The target is the N(2)-fixation sustaining protein CowN from Methylocella silvestris.

Target sequence: MGKYDRYISFKNANWESQSSGVMDGLKPHIEAADSPFWVYFMRQRELAHQRGLDDLRVLHNFLPTLRELLEELDDQPTLALLEQLEESCM

Starting binder sequence: PDPVLEILKKLIEEVRANMGMNEDQLDKMAFEVRNEFYLYFLKAVKKVAGEPKIHKRLTELFFEYIEKLNAVESPEELLKALEELREEYKKVMN

Co-folded model of the target and the binder:
Amino acid sequence: MGKYDRYISFKNANWESQSSGVMDGLKPHIEAADSPFWVYFMRQRELAHQRGLDDLRVLHNFLPTLRELLEELDDQPTLALLEQLEESCM
Amino acid sequence: PDPVLEILKKLIEEVRANMGMNEDQLDKMAFEVRNEFYLYFLKAVKKVAGEPKIHKRLTELFFEYIEKLNAVESPEELLKALEELREEYKKVMN
Repeated sequence: MGKYDRYISFKNANWESQSSGVMDGLKPHIEAADSPFWVYFMRQRELAHQRGLDDLRVLHNFLPTLRELLEELDDQPTLALLEQLEESCM
Repeated sequence: PDPVLEILKKLIEEVRANMGMNEDQLDKMAFEVRNEFYLYFLKAVKKVAGEPKIHKRLTELFFEYIEKLNAVESPEELLKALEELREEYKKVMN
């Protein structure tokens, strides 16, 4: 486990709802399935859950990429949720 | 100029400049490399969506090298994976 695991273990009271909100915002992009990234992302999420890891950990692992993709897609509501989650729990 | 080749050049140079990195530094470098790889390869795959043979090859290369990048345990392995990826990418895009 690297430094990033220690970083994301620092959760506030709202981390679960904030993580869920980001995942809900990603859902339309995942379902559009216009690239192999979203296939890989969902596979890694499933593997993480099988290991007992939560969506906060998953989102942290992909944070720079998710930020850029949401900016490119002009999904400002989801980007704002992601940035709020980063500030609060990462 | 091909953005994938430009980012691979940058990442290769960065790893070469830091071959003495310790385990924590390697984890941080590998995190950066993986996320640059996701982003730039996604853009490349999207650009060739109308060319099925190239699209398939790039998608296969993406999944192959994400596994290799996740498996690196040394700066030498990271550098080798990046140099191989650069050459395989060139073959696909020719």

All structures are computed models of the binder with its target, and all outcomes are predictions from those models rather than measurements.

## Design 1: N35Y

The starting binder is the first template, the best design so far on which each variant is built. Replacing its N35, in helix 2, with tyrosine ranks worse, so asparagine stays. Neither version is placed reliably on the target, and contacts cannot explain the difference.

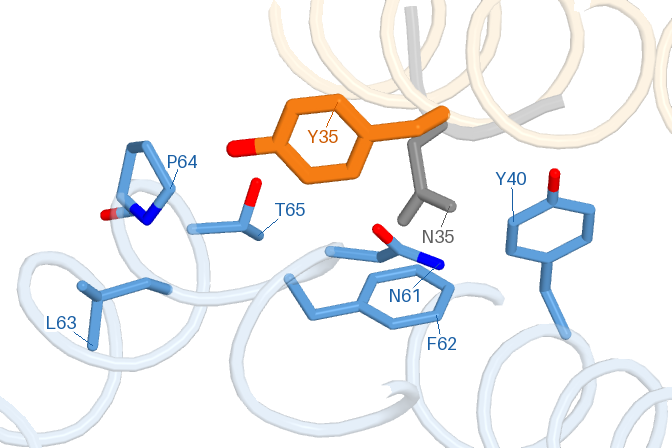
N35Y is shown with the old binder laid onto the new pose, the old side chain gray, the new one orange and target residues Y40 and N61 to T65 blue. Only one of the repeated predictions is pictured each time, with dashes for its possible hydrogen bonds; the discussion ignores those that don't recur across predictions.

## Design 2: N35M

Methionine at the same position is disfavored by the calculation, and the template is unchanged. The binding mode remains uncertain. Since a flexible chain and an aromatic ring both lose to asparagine, the position may prefer a small polar group.

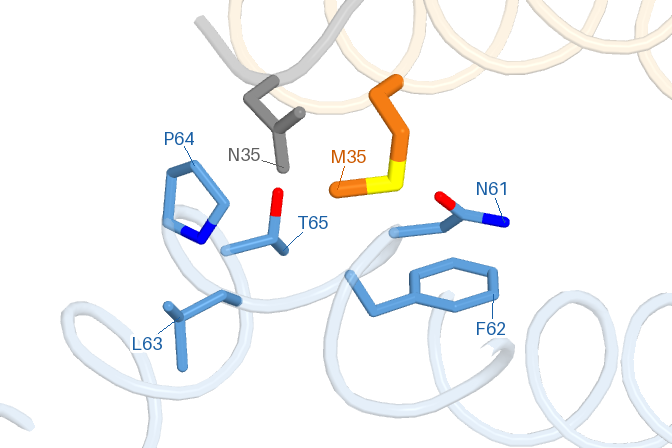
N35M is shown beside target residues N61 to T65.

## Design 3: D27E

The substitution D27E, in helix 2, leaves the ranking about the same and is not kept. Glutamate preserves the negative charge and adds one methylene group, and neither version yields a dependable model of the interface.

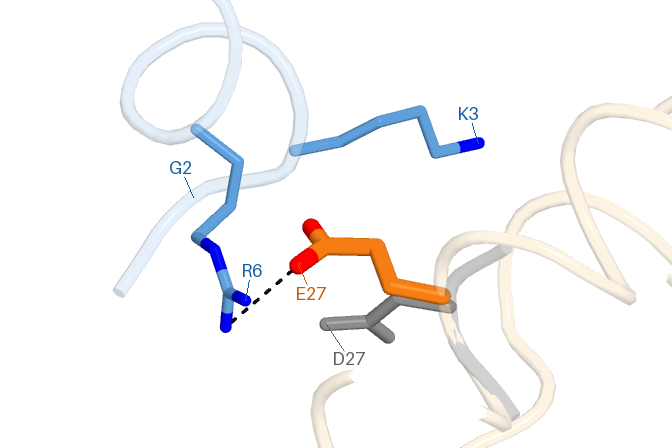
D27E is shown with target residues G2, K3 and R6.

## Design 4: N35F and N70M

Combining N35F in helix 2 with N70M in helix 3 is predicted to be harmful, so both asparagines remain. Each substitution trades a polar amide for a hydrophobic group, and the complex is still poorly defined. The result agrees with the earlier ones at position 35, although either change could be responsible.

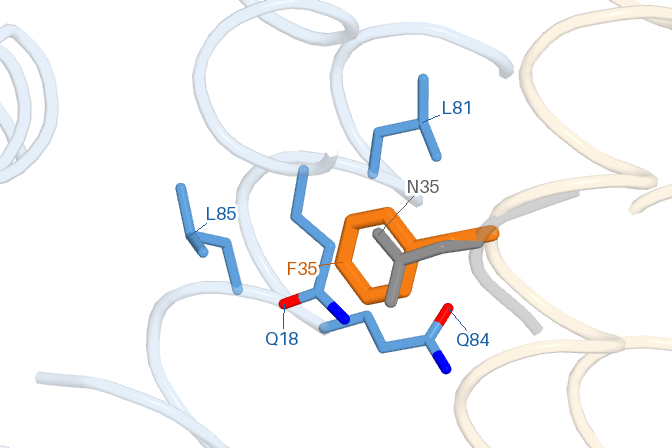
N35F is shown near target Q18, L81, Q84 and L85, with the old binder laid onto the new pose.

## Design 5: K28E and L42F

With K28E and L42F, both in helix 2, the binder ranks far better and becomes the template. It now takes a well-defined position on the target. Binder F42 lies against target S35, F37, W38 and L69, a largely aromatic and aliphatic patch that a broad phenyl ring plausibly fills better than leucine does. K28E reverses a charge, but the glutamate makes no lasting contact with the target. The contacts point to F42, though this pair alone cannot assign the credit.

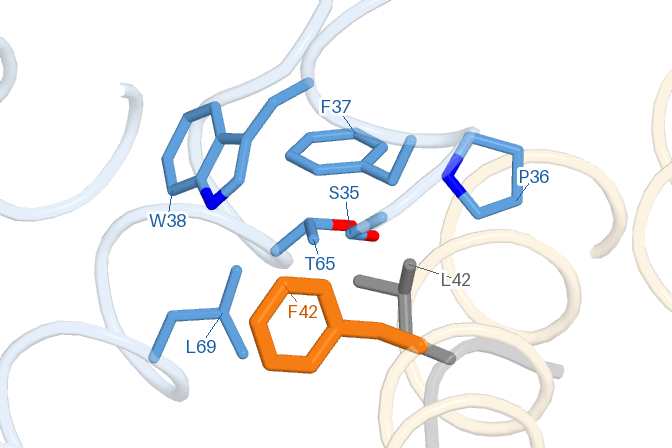
L42F is shown among target residues S35 to W38, T65 and L69.

## Design 6: F42L

Restoring leucine at binder position 42 while retaining E28 gives a design that is far inferior by the score. Without the ring against target S35, F37, W38 and L69, the binder no longer settles into a reliable position. This separates the previous pair: the gain requires F42, and E28 cannot sustain it alone. The template keeps both.

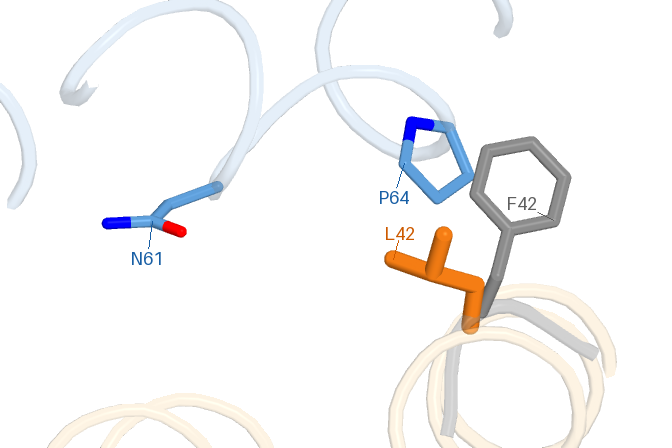
F42L is shown with target N61 and P64, the old binder superimposed on the new pose.

## Design 7: V45I

V45I, in helix 2, is predicted to be harmless but of no real benefit, and valine is retained. Both side chains touch target P36, so the extra carbon finds no new partner. Elsewhere, binder H55 loses its hydrogen bond to the target D34 backbone, binder F63 leaves target Y40, and binder R34 approaches the similarly charged target K3. These shifts have little apparent net effect.

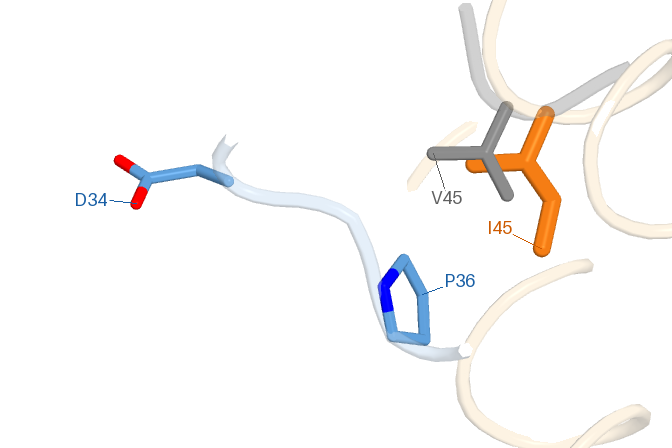
V45I is shown next to target D34 and P36.

## Design 8: T59L

The T59L variant, altered in helix 3, is expected to be a weaker binder and is set aside. Threonine rests against target P36, whereas leucine has no consistent partner and the binder shifts. Binder F42 exchanges target S35 and W38 for P36 and Y40, binder Y38 loses target T65, and binder K46 meets target D34. The longer side chain probably does not fit where threonine sits.

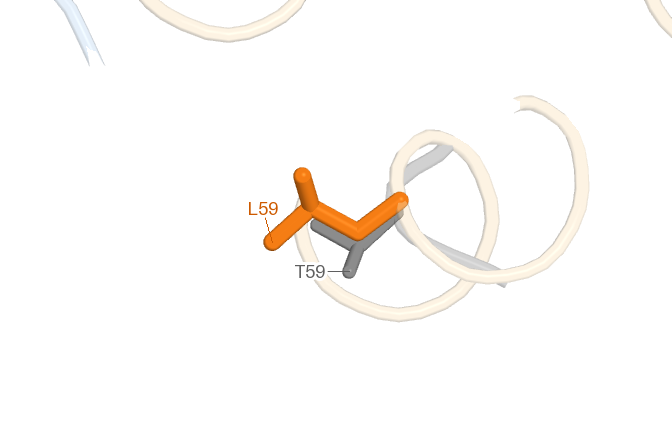
T59L is shown with the old binder laid onto the new pose and no target residue close enough to draw.

## Design 9: F62W

F62W, in the binder's helix 3, is strongly disfavored by the calculation, so phenylalanine stays. The phenyl ring contacts target P36, F37 and Y40, while the larger indole keeps only P36 and F37. Binder N35 also loses hydrogen bonds to the backbone of target N61 and T65, and binder L39 loses target L69, although binder K43 gains target E72. The added bulk appears to disturb the seating of helix 2 as well as the local fit.

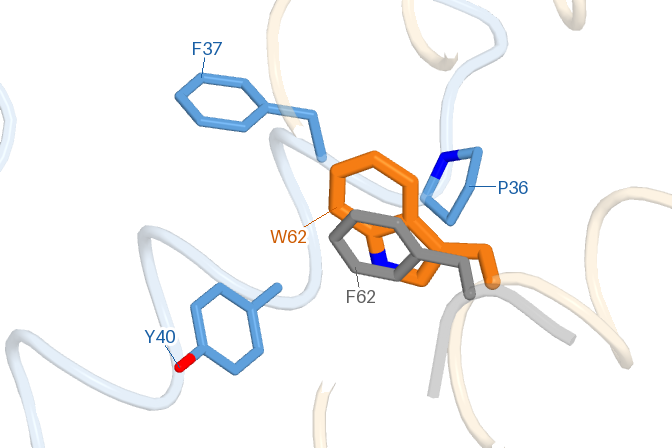
Binder F62W is shown against target P36, F37 and Y40.

## Design 10: H55D

Changing H55 in helix 3 to aspartate ranks far worse and is not carried forward. In the template, histidine forms a hydrogen bond with the backbone of target D34; with aspartate, the binding mode becomes uncertain. Losing that bond and bringing a negative charge near an acidic loop residue are both plausible causes.

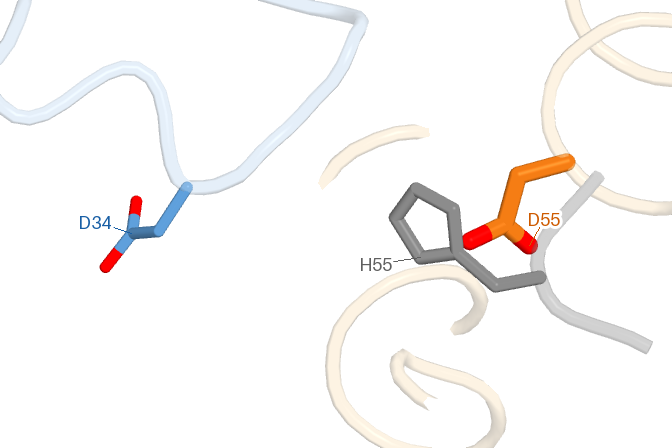
H55D is shown with target D34.

## Design 11: L39Y and F62Y

Together, L39Y in helix 2 and F62Y in helix 3 are predicted to be very harmful, and neither is kept. The template's L39 touches target E68 and L69, and its F62 covers target P36, F37 and Y40. The variant cannot be placed with confidence. A ring may crowd position 39, or a hydroxyl may be costly to bury at position 62, but the effects cannot be separated.

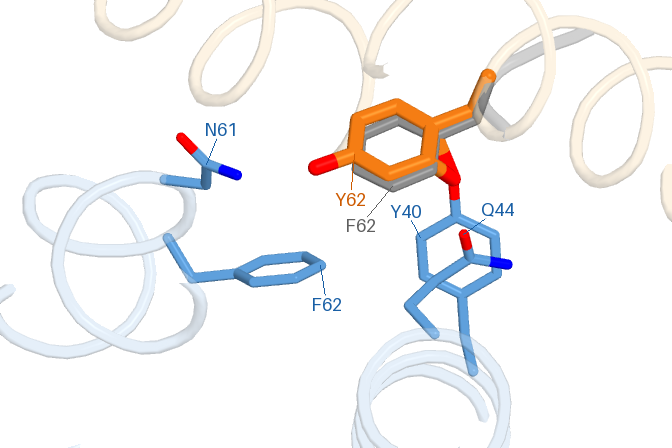
Binder F62Y is shown with target Y40, Q44, N61 and F62, the old binder superimposed on the new pose.

## Design 12: L39I

L39I, in helix 2, is superior by the score and gives the new template. Isoleucine branches closer to the backbone than leucine, and it keeps target E68 while exchanging L69 for T65. Nearby, binder F42 gains target L73, and target E72 now touches binder K43 and forms a salt bridge with binder K46.

In return, binder F31 loses target N61, and binder N35 loses a hydrogen bond to the N61 backbone and another from its own backbone to target T65. The change of shape seems to seat the later part of helix 2 more favorably, outweighing these losses.

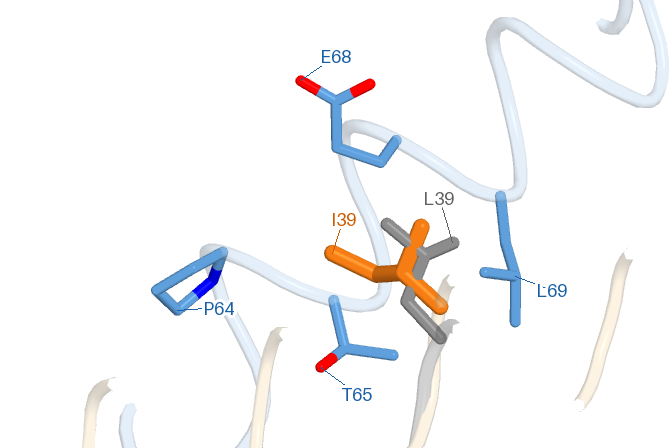
L39I is shown among target P64, T65, E68 and L69.

## Design 13: K46Y and I66F

A design with K46Y in helix 2 and I66F in helix 3 is expected to be a much weaker binder, so the template stands. Binder K46 pairs with target E72 and binder I66 lies against target Y40, but the variant has no trustworthy placement. Tyrosine cannot supply the charge for a salt bridge, and phenylalanine may be too bulky beside Y40. Either or both could account for the result.

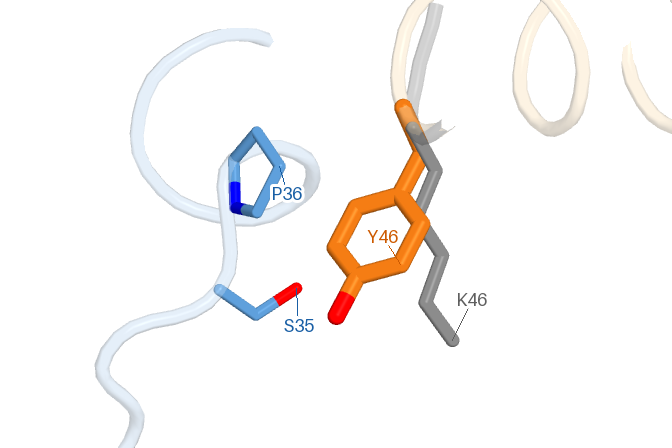
K46Y is shown near target S35 and P36, with the old binder laid onto the new pose.

## Design 14: F63Y and N70V

The helix 3 substitutions F63Y and N70V rank about level with the template and are not adopted. Binder Y63 keeps target P36 but loses V39. Binder V70 only grazes target Y40, to which asparagine forms a hydrogen bond, and binder F62 also loses Y40. These contacts may be dispensable, unless the two substitutions have offsetting effects.

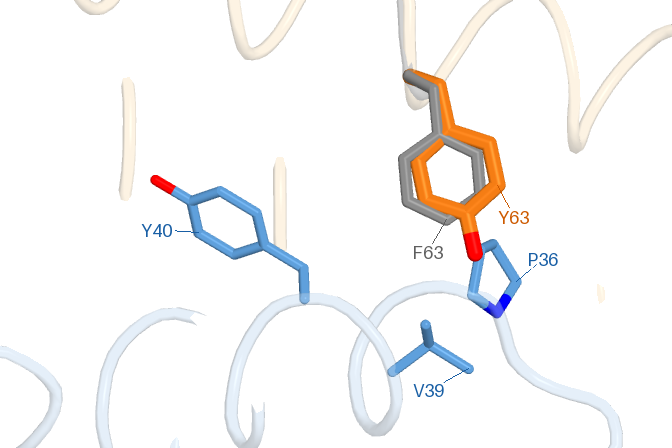
F63Y is shown with target P36, V39 and Y40.

## Design 15: F31Y

The calculation slightly favors F31Y, in helix 2, and the substitution is kept. Phenylalanine touches only target P64. Tyrosine preserves that contact, reaches target N61 and forms a hydrogen bond with its backbone. The small gain plausibly comes from adding a polar interaction without giving up the ring.

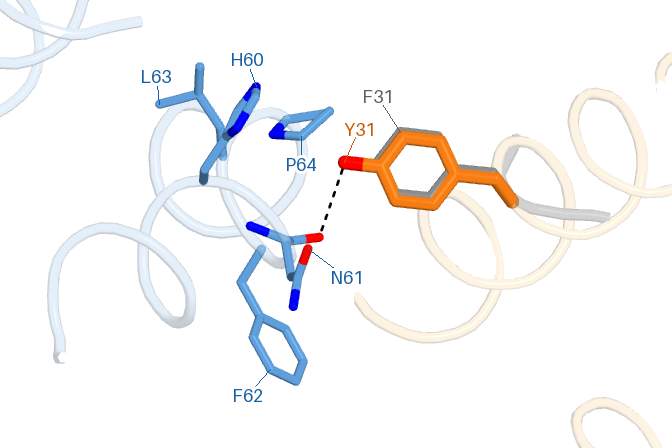
F31Y is shown beside target residues H60 to P64.

## What the target wants from a binder

Design 15 is the best of the series. It carries K28E, F31Y, L39I and L42F, ranks far better than the starting binder and has a confidently predicted interface.

Final binder sequence: PDPVLEILKKLIEEVRANMGMNEDQLDEMAYEVRNEFYIYFFKAVKKVAGEPKIHKRLTELFFEYIEKLNAVESPEELLKALEELREEYKKVMN

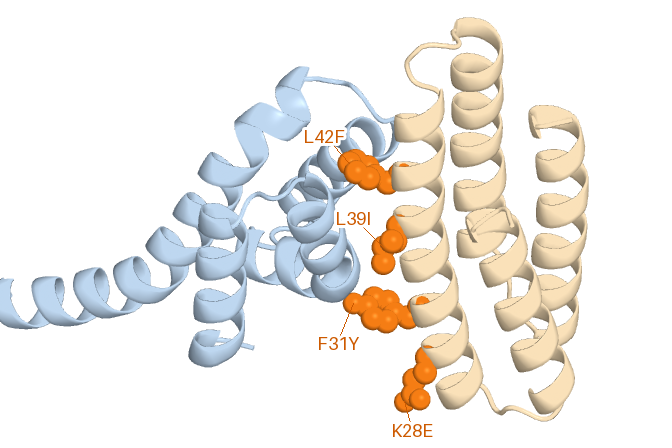
The final complex is shown with the target pale blue, the binder pale orange and the side chains that differ from the start as orange spheres.

The predictions favor a closely fitted hydrophobic face formed by binder helices 2 and 3. The clearest preference is for phenylalanine at position 42, which in the final model meets target S35, W38, L69, E72 and L73. Binder F62 covers target P36, F37 and Y40, and binder Y38 adds a ring against target F37, Y40, F62 and T65. Target P36 is suited by a compact threonine at binder position 59 and by valine or isoleucine at 45. Binder F63, I66 and N70 complete this side, with some apparent latitude at 63 and 70.

Along the target's stretch from N61 to E72, the predictions favor a binder with tyrosine at 31, asparagine at 35 for hydrogen bonds to target T65, and isoleucine at 39. The best model also has binder K43 and K46 beside target E72, though neither is tested alone.

In the binder, the predictions argue against leucine at 42 or 59, tryptophan at 62, aspartate at 55 and larger, more hydrophobic residues at 35. They also disfavor the pairs L39Y with F62Y and K46Y with I66F. On this surface, matching shape appears to matter more than adding bulk.